A glutamate on a strand of the large ribosomal subunit protein bL9 marked this site, offering both a negative charge and backbone groups for pairing. Beside it lay a helix bearing methionine and isoleucine, with acidic loops nearby. The binder was an antibody Fv.

Target sequence: MADVQVVLLETVPDLGDIGDVRSVAAGYARNFLLPRRLAVPATRQRLDDAQFQTELQDRREENARREAQHIADMIQGVTLTIHVQVGGQGRMHGQITNRDVATALVEQHGAEIDRHLIQIDSPIRSLGRYLVPIRLAAGLEASVMLDVVEQEDEPEPVVEEEAEETDDDLGVSRLGR

Starting design: VH: QVQLVQSGAEVKKPGSSVKVSCKASGGTYKNLNISWVRQAPGQGLEWMGWIISRAGITNYAQKFQGRVIITADESSNTAYMELNSLKSEDTAVYYCAKIRIFLSAEGGITIILYLDIWGQGTMVTVSS VL: DIVLTQTPLSLPVSLGDQASISCRSSQSLLGGYGYGSLHWYLQKPGQSPKLLIYKVSNRASGVPDRFSGSGSGTDFTLKISRVEAEDLGVYFCSQDYGLRPITFGAGTKLELK

Structure prediction before any mutation:
């Protein structure tokens, strides 16, 4: 079968992305790509058309929003644990900042999010659980659960698989006993 | 600090399959977002695919589509890469690497993926 | 697919030299929607690759400030201001964008003259 050139209107697995020009078997184009509106014939007139190029860009933007929503859904409802030092009655000496939340997201879930997108409406100064919204864009949001717990007396170097350090040598690696 | 520990070296015959494991240990890492990259002897790096476990998304390089299966078991903190219908050209060191995802909406939606921690590698030799 | 072309493929140096490695992409890599970024990995002899520079110019944790990354669009550069023995190995550039396939350059071997 002779090959034909098409321009993709959608991401097609194993073929390409929106706006790519591909040479495919004519039967594949006729029986699968064109009827499903996954592609259109790639003529020079079409590729040079400004309105068509605008449509391709609009499709790219819509697709990126869908992809970003998948990533937002990845972090939706995850729990972040932040260890803090407290005085009496579970009161902190300071407060949890959006930087602290951003750091926990990277360390615990591998999600690097601009701290300015993390919404802490009221100061968090006590132990407990808090819902923290993350406003990524208009109509693109997630929320995380922040679990603020009391830090043990000293930071531990690492909790390992061979670590019978769960009750901790309590900084013995730094201070001795 | 999280570490990725991979299963040991394997010797396979053409036509068989291999399943390499990648266990995340140490640190507080909770999501299992893993990319697989291989390196044939004396050659460069070749991306095979990745899994973003919580989102339920996998992506495979076109070259491996239909032969590779990437999975994750969050209960054991272990990702797997299975490569089927092995050929001598599949002789390589297979790496897993932890994905870091950058997501921003400043000036438009931006999604960037890069590999911040790599496993030690698993040598897979395919020979008669 | 985005093709990354590294030059040179082999870079012989003396210790203390400045080194510069180029990575050119087949299409523009810009921040923002629809575009990706460029990263650098170092593989020392007998070791796994390690992240060196991410998002063009950010040094990974523990990477000395003698390493710097720069570039935009299609042209990217990794510079080492004074090469040390622990810098020897193969340098790979890599690109991503969105949830699309990742690609690598062919690598640049930094080695002693």
């Amino acid at each position: 079968m002779a090959d034909v050139q098409v321009v993709l209107l959608e991401t097609v697995p194993d073929l390409g992305d929106i706006g790519d020009v591909r040479s495919v078997a004519a039967g594949y184009a006729r029986n699968f790509l064109l009827p499903r509106r996954l592609a259109v014939p790639a003529t020079r007139q079409r590729l040079d058309d400004a309105q068509f190029q605008t449509e391709l860009q609009d499709r790219r933007e819509e697709n990126a929003r869908r992809e970003a929503q998948h990533i937002a859904d990845m972090i939706q409802g995850v729990t972040l644990t932040i260890h803090v030092q407290v005085g009496g009655q579970g009161r902190m000496h300071g407060q949890i900042t959006n930087r602290d939340v951003a750091t926990a997201l990277v360390e615990q879930h591998g999600a690097e999010i601009d701290r300015h997108l993390i919404q802490i409406d009221s100061p968090i100064r006590s132990l407990g659980r808090y819902l923290v919204p993350i406003r990524l864009a208009a109509g693109l949001e997630a929320s995380v659960m922040l679990d603020v717990v009391e830090q043990e007396d000293e930071p531990e170097p690492v909790v390992e698989e061979e670590a019978e350090e769960t009750d901790d040598d309590l900084g013995v690696s730094r201070l001795g006993r | 600090q999280v570490q990725l520990v991979q299963s040991g070296a394997e010797v396979k015959k053409p036509g068989s399959s291999v399943k390499v494991s990648c266990k995340a240990s140490g640190g507080t890492y909770k999501n299992l977002n893993i990319s697989w990259v291989r390196q044939a002897p004396g050659q460069g790096l070749e991306w095979m695919g990745w899994i973003i476990s919580r989102a339920g998304i996998t992506n495979y390089a076109q070259k491996f589509q239909g032969r590779v299966i990437i999975t994750a078991d969050e209960s054991s903190n272990t990702a797997y890469m299975e490569l089927n219908s092995l050929k001598s050209e599949d002789t390589a060191v297979y790496y897993c690497a932890k994905i870091r995802i950058f997501l921003s909406a400043e000036g438009g939606i931006t999604i960037i993926l890069y590999l911040d921690i790599w496993g030690q590698g698993t040598m897979v030799t395919v020979s008669s | 697919d985005i093709v990354l072309t590294q030059t040179p493929l082999s870079l012989p140096v003396s210790l203390g030299d400045q080194a510069s490695i180029s990575c050119r992409s087949s299409q523009s890599l810009l921040g923002g929607y629809g575009y990706g970024s460029l990263h650098w990995y170092l593989q020392k002899p007998g070791q796994s690759p390690k992240l060196l520079i991410y998002k063009v110019s950010n040094r990974a944790s523990g990477v000395p400030d003698r390493f710097s990354g720069s570039g935009s669009g299609t042209d990217f550069t990794l510079k080492i201001s004074r090469v040390e023995a622990e810098d020897l190995g193969v340098y790979f550039c890599s690109q991503d964008y969105g949830l699309r396939p990742i690609t690598f350059g062919a690598g640049t071997k930094l080695e002693l003259k």

Both the structures and the binding effects were predictions from computer models, with nothing measured. Numbering runs sequentially along each chain. Binder residues are labelled heavy or light, and the others belong to the target. Each design was built on, and compared with, the best so far, called the working design.

## Design 1: heavy 29 and light 33

Heavy Tyr29Phe + light Tyr33Asp underperformed the starting design in predicted binding. In CDR-H1, heavy Tyr29 had rested against Gln108, His109 and Gly110, whereas phenylalanine only grazed Glu107 and Gln108. In CDR-L1, light Tyr33 had covered Glu61 and Ala64, but aspartate found no stable partner, perhaps repelled by the acidic helix. Either edit could have been responsible.

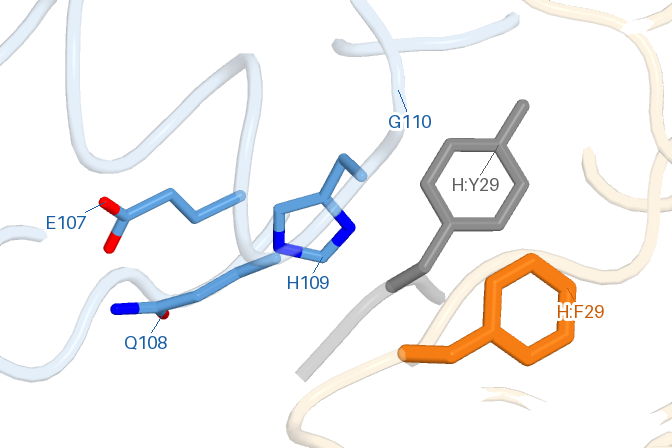
Heavy Tyr29Phe near Gln108, His109 and Gly110, with the old side chain gray, the new one orange and target residues blue. Throughout, dashed lines are the polar contacts of just the one model drawn; the discussion ignores those that don't recur across predictions.

## Design 2: light 99

Light Leu99Tyr brought a decline in predicted binding. The CDR-L3 leucine had lain against Glu67 and hydrogen-bonded to it through the backbone. Tyrosine lost that hold and merely brushed His70, while CDR-H3 contacts with Arg65 and Ala68 disappeared. The ring probably fitted poorly against this helix.

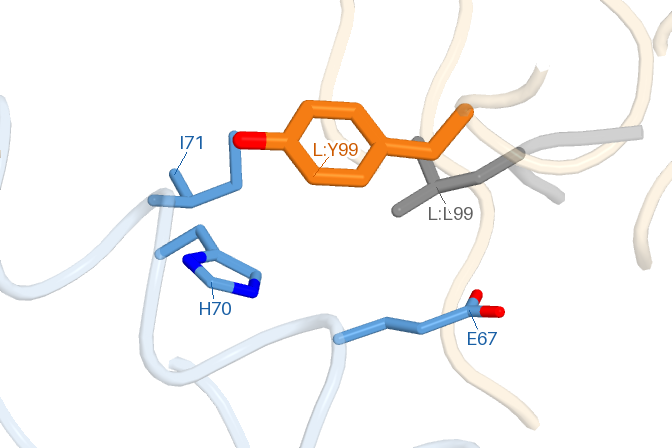
Light Leu99Tyr beside Glu67, His70 and Ile71.

## Design 3: heavy 111

With heavy Ile111Tyr, predicted affinity decreased. The CDR-H3 isoleucine had touched Glu67 and Ala68; tyrosine reached Glu67 and Ile71 and hydrogen-bonded to the glutamate. However, CDR-H1 and CDR-H2 lost hydrogen bonds to Gln108, His109 and Met74, suggesting that the larger side chain had nudged neighbouring loops out of place.

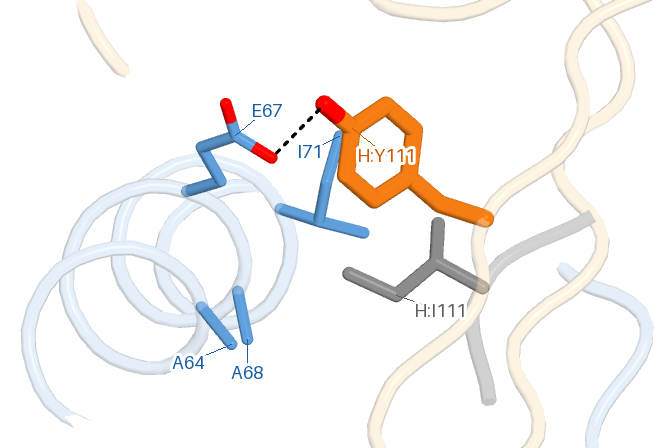
Heavy Ile111Tyr with Glu67, Ala68 and Ile71.

## Design 4: light 100

In silico, light Arg100Tyr fell far below the working design in affinity. The CDR-L3 arginine had formed salt bridges with Asp17 and Glu67, tying a target loop to the helix. The variant could not be placed reliably on the target, plausibly because a neutral ring could not replace that charge.

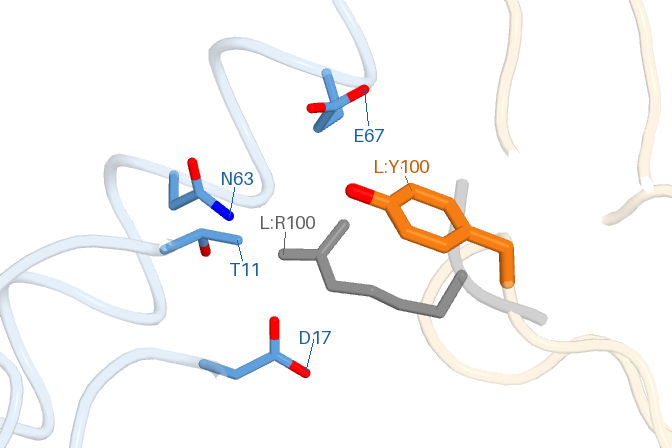
Light Arg100Tyr near Asp17 and Glu67.

## Design 5: heavy 101

Heavy Ile101Arg sent predicted binding sharply down. This CDR-H3 isoleucine had nestled against Ile71 and Met74 while its backbone paired with Gly110 and Glu112. Arginine gave no trustworthy complex, so the likely cause, loss of a fitted hydrophobic side chain, remained an inference.

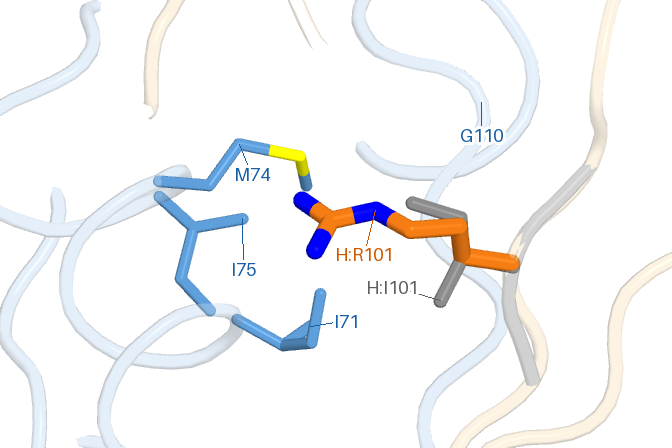
Heavy Ile101Arg laid onto the earlier design's pose, with Ile71, Met74 and Gly110.

## Design 6: heavy 33 and light 54

Heavy Asn33His + light Tyr54Phe roughly matched the working design in predicted binding. In CDR-H1, histidine turned faint contacts into packing against Met74 and a hydrogen bond to the His109 backbone. In the light framework, phenylalanine gave up the tyrosine's marginal contact with Glu112. The effects may have been small or offsetting, and neither edit was kept.

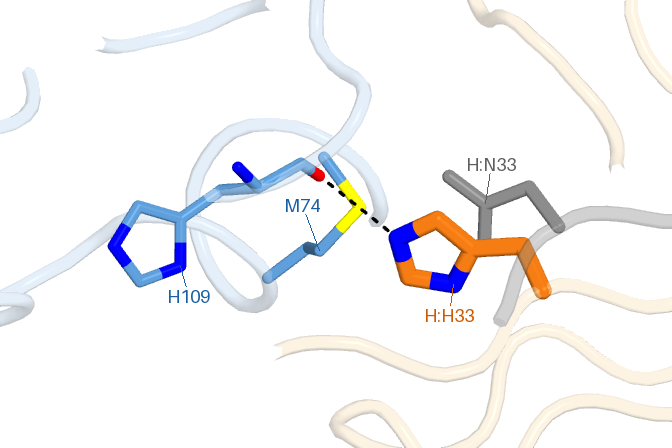
Heavy Asn33His next to Met74 and His109.

## Design 7: light 98

Light Gly98Val produced a steep decline in predicted binding. The glycine had scarcely reached Glu67, so lost contacts could not explain why no dependable pose emerged. Glycine permits tight spacing and backbone angles that valine resists, and CDR-L3 may have needed either.

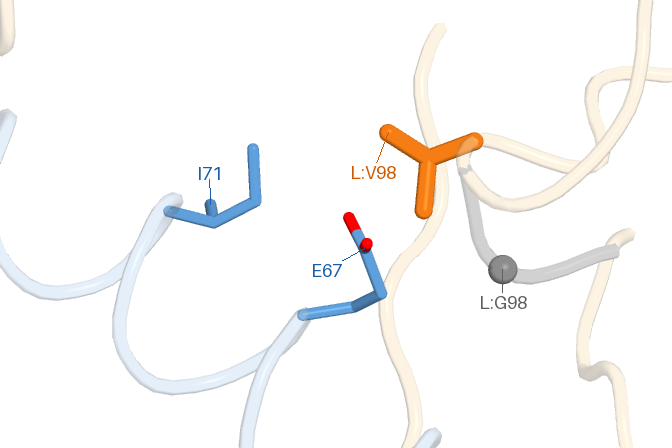
Light Gly98Val near Glu67 and Ile71.

## Design 8: heavy 102 and light 34

With heavy Phe102Tyr + light Gly34Ser, predicted affinity increased, and this became the working design. The CDR-H3 ring stayed against Glu112, and its new hydroxyl allowed a hydrogen bond to Asp114. Light 34 in CDR-L1 made no lasting contact as either residue, although neighbouring light Tyr33 gained a hydrogen bond to Gln57. Neither edit was tried alone, and both of these bonds came and went in later models.

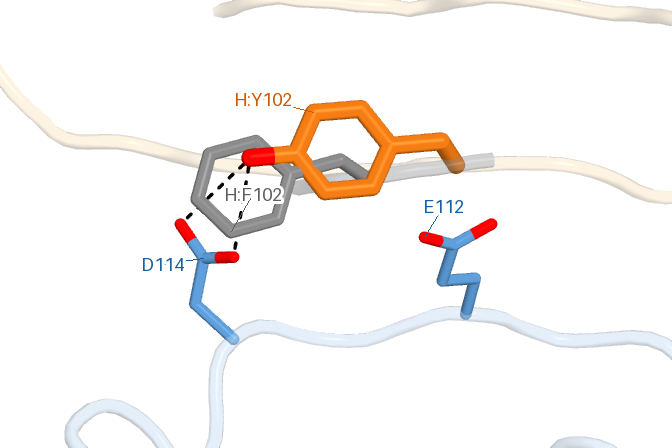
Heavy Phe102Tyr with Glu112 and Asp114.

## Design 9: light 35

The modelled affinity of light Tyr35Phe was about on par with the working design, which stayed unchanged. The CDR-L1 tyrosine had touched Ala64, while phenylalanine had no consistent contact. Other contacts shifted in both directions, and the hydroxyl appeared dispensable.

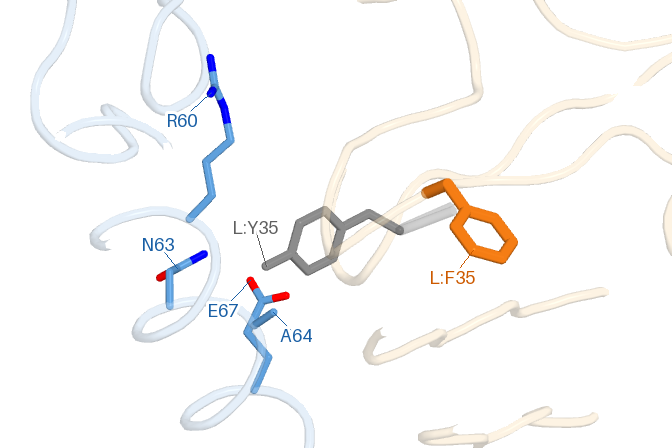
Light Tyr35Phe near Arg60, Asn63, Ala64 and Glu67.

## Design 10: heavy 101

Predicted binding dropped heavily with heavy Ile101Asn. In place of isoleucine's fit against Ile71 and Met74, no credible pose was found. Both a long charged residue and a small neutral polar one had now fared badly here, pointing to a need for hydrophobic packing.

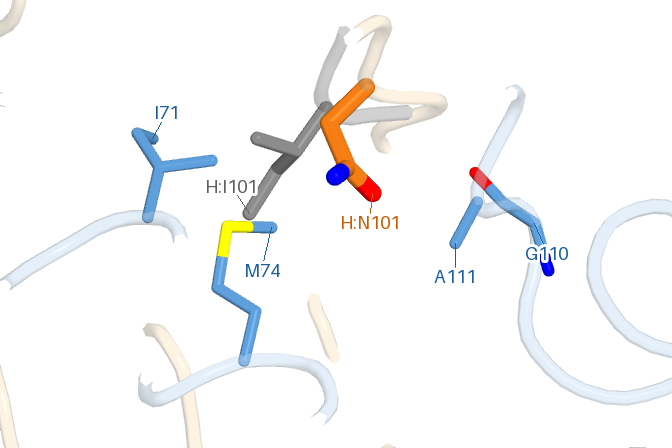
Heavy Ile101Asn with Ile71, Met74, Gly110 and Ala111.

## Design 11: heavy 109 and 114

Heavy Ile109Phe + heavy Tyr114Asp greatly underperformed the working design in predicted binding. In CDR-H3, heavy Ile109 had sat among Ala64, Arg65, Ala68 and Ala137, and heavy Tyr114 had hydrogen-bonded to Glu112. The variant's placement was uncertain. The ring may have been too bulky, the aspartate may have been repelled by Glu112, or both.

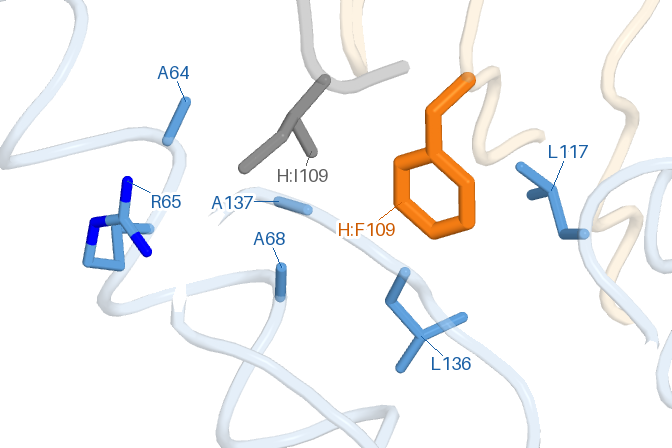
Heavy Ile109Phe laid onto the earlier design's pose, with Ala64, Arg65, Ala68 and Ala137.

## Design 12: light 97

Light Tyr97Arg improved predicted binding and was carried forward. The CDR-L3 tyrosine had only skimmed Asp17, whereas arginine formed a salt bridge with it, alongside light Arg100. Heavy Asn31 also regained a hydrogen bond to His109. Added positive charge seemed to suit the acidic loop.

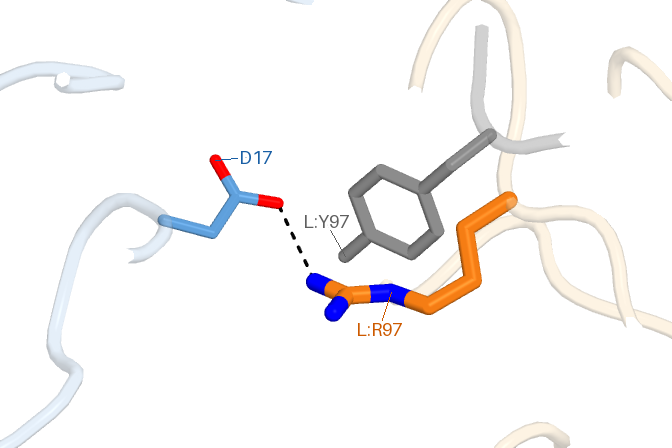
Light Tyr97Arg beside Asp17.

## Design 13: heavy 55

Predicted affinity decreased greatly with heavy Ala55Phe. The CDR-H2 alanine had touched Met74, and phenylalanine extended this to Asp73. Light Leu99 lost contact with His70, but CDR-H3 gained hydrogen bonds to Asp114. The contacts did not explain so large a drop; crowding against the helix was one possibility.

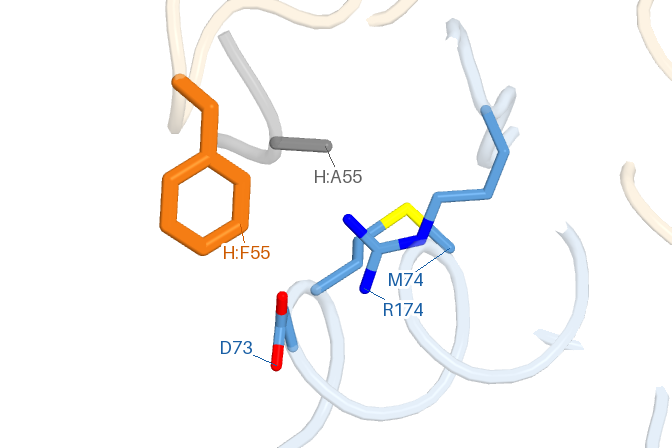
Heavy Ala55Phe near Asp73 and Met74, with the old binder laid onto the new pose.

## Design 14: heavy 100 and 102

In the models, heavy Arg100Phe + heavy Tyr102Arg had far lower affinity than the working design. Phenylalanine preserved this CDR-H3 position's packing against Val106 and Glu112, and the new arginine formed a salt bridge with Glu112. Yet that glutamate lost its hydrogen bond from heavy Tyr114 and its salt bridge with light Lys55. Moving the charge may have displaced better partners, though the two edits were not separated.

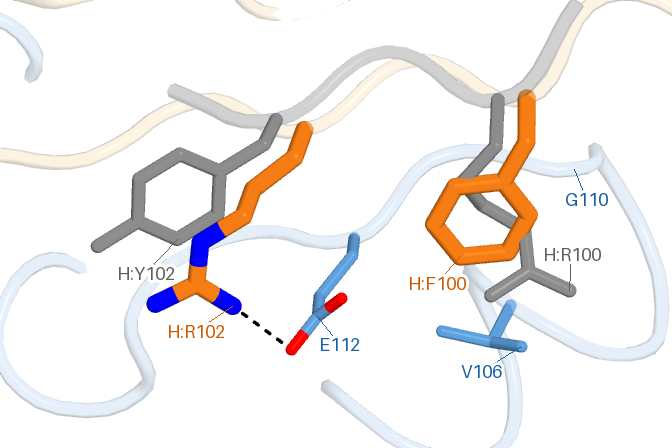
Heavy Arg100Phe + heavy Tyr102Arg with Val106, Gly110 and Glu112.

## Design 15: heavy 54 and light 100

Heavy Arg54Phe + light Arg100Tyr took predicted binding far down and left no convincing pose. In CDR-H2, heavy Arg54 had lain against Met74 and Val78 and hydrogen-bonded to the backbone of Met74 and Gln76, which a phenyl ring cannot do. Light Arg100 had bridged Asp17 and Glu67. Since the light edit alone had been similarly damaging, the cost of the heavy edit remained unknown.

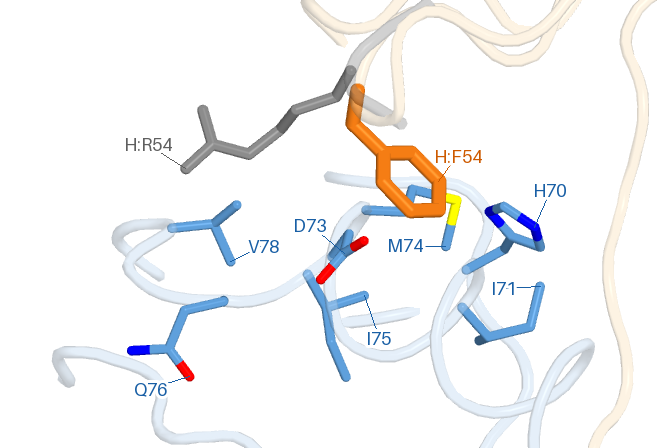
Heavy Arg54Phe laid onto the earlier design's pose, with Met74, Gln76 and Val78.

## Design 16: heavy 103

Heavy Leu103Tyr outperformed the working design in predicted binding and replaced it. The CDR-H3 leucine had contacted Ile113 and Leu136. Tyrosine kept the backbone pairing with Glu112 and Asp114, settled among Ala68, Ile71, Leu117 and Leu136, and hydrogen-bonded to the Leu136 backbone. It apparently filled this hydrophobic pocket better while finding a partner for its hydroxyl.

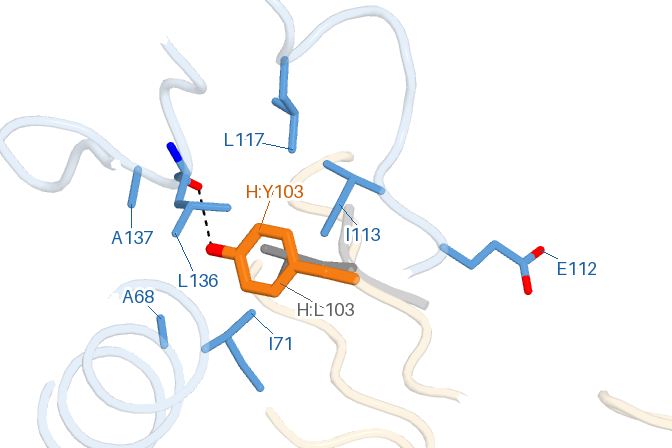
Heavy Leu103Tyr among Ala68, Ile71, Leu117 and Leu136.

## Design 17: heavy 106

Heavy Glu106Ile left predicted binding essentially unchanged and was not kept. The CDR-H3 glutamate had sat near the like charge of Asp114. Isoleucine removed that pairing but made only glancing contact with Asp114 and Leu117, suggesting that the repulsion had cost little.

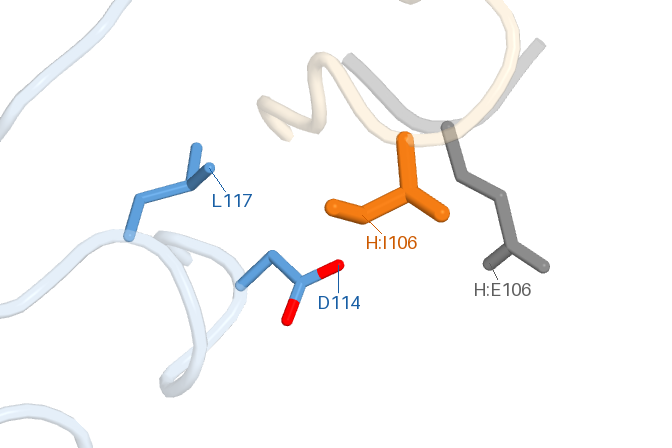
Heavy Glu106Ile near Asp114 and Leu117.

## What the predictions favored

Design 16 was the best overall, with a confidently modelled interface and far better predicted binding than the start. It carried heavy Phe102Tyr + heavy Leu103Tyr + light Gly34Ser + light Tyr97Arg.

Final design: VH: QVQLVQSGAEVKKPGSSVKVSCKASGGTYKNLNISWVRQAPGQGLEWMGWIISRAGITNYAQKFQGRVIITADESSNTAYMELNSLKSEDTAVYYCAKIRIYYSAEGGITIILYLDIWGQGTMVTVSS VL: DIVLTQTPLSLPVSLGDQASISCRSSQSLLGGYSYGSLHWYLQKPGQSPKLLIYKVSNRASGVPDRFSGSGSGTDFTLKISRVEAEDLGVYFCSQDRGLRPITFGAGTKLELK

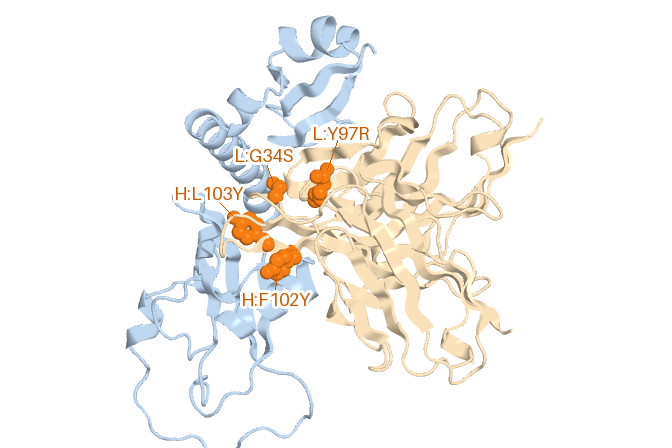
The whole final complex, with the target pale blue, the binder pale orange and side chains that differ from the start as orange spheres.

The predictions favored a CDR-H3 whose backbone paired with Gly110, Glu112 and Asp114. It needed a hydrophobic side chain at heavy 101, against Ile71 and Met74, and did better with tyrosine at heavy 103, in the pocket beside Leu136. Glu112 was best left with heavy Tyr102, heavy Tyr114 and light Lys55 around it. The acidic loop at Asp17 favored arginines at light 97 and 100.

Along the helix, the models preferred compact residues: alanine at heavy 55, isoleucine at heavy 111, glycine at light 98 and leucine at light 99. The changes to avoid were extra bulk at those positions, polar side chains at heavy 101 and loss of the charge at light 100. A new hydrogen bond or salt bridge did not ensure a predicted gain when established contacts were lost along with it.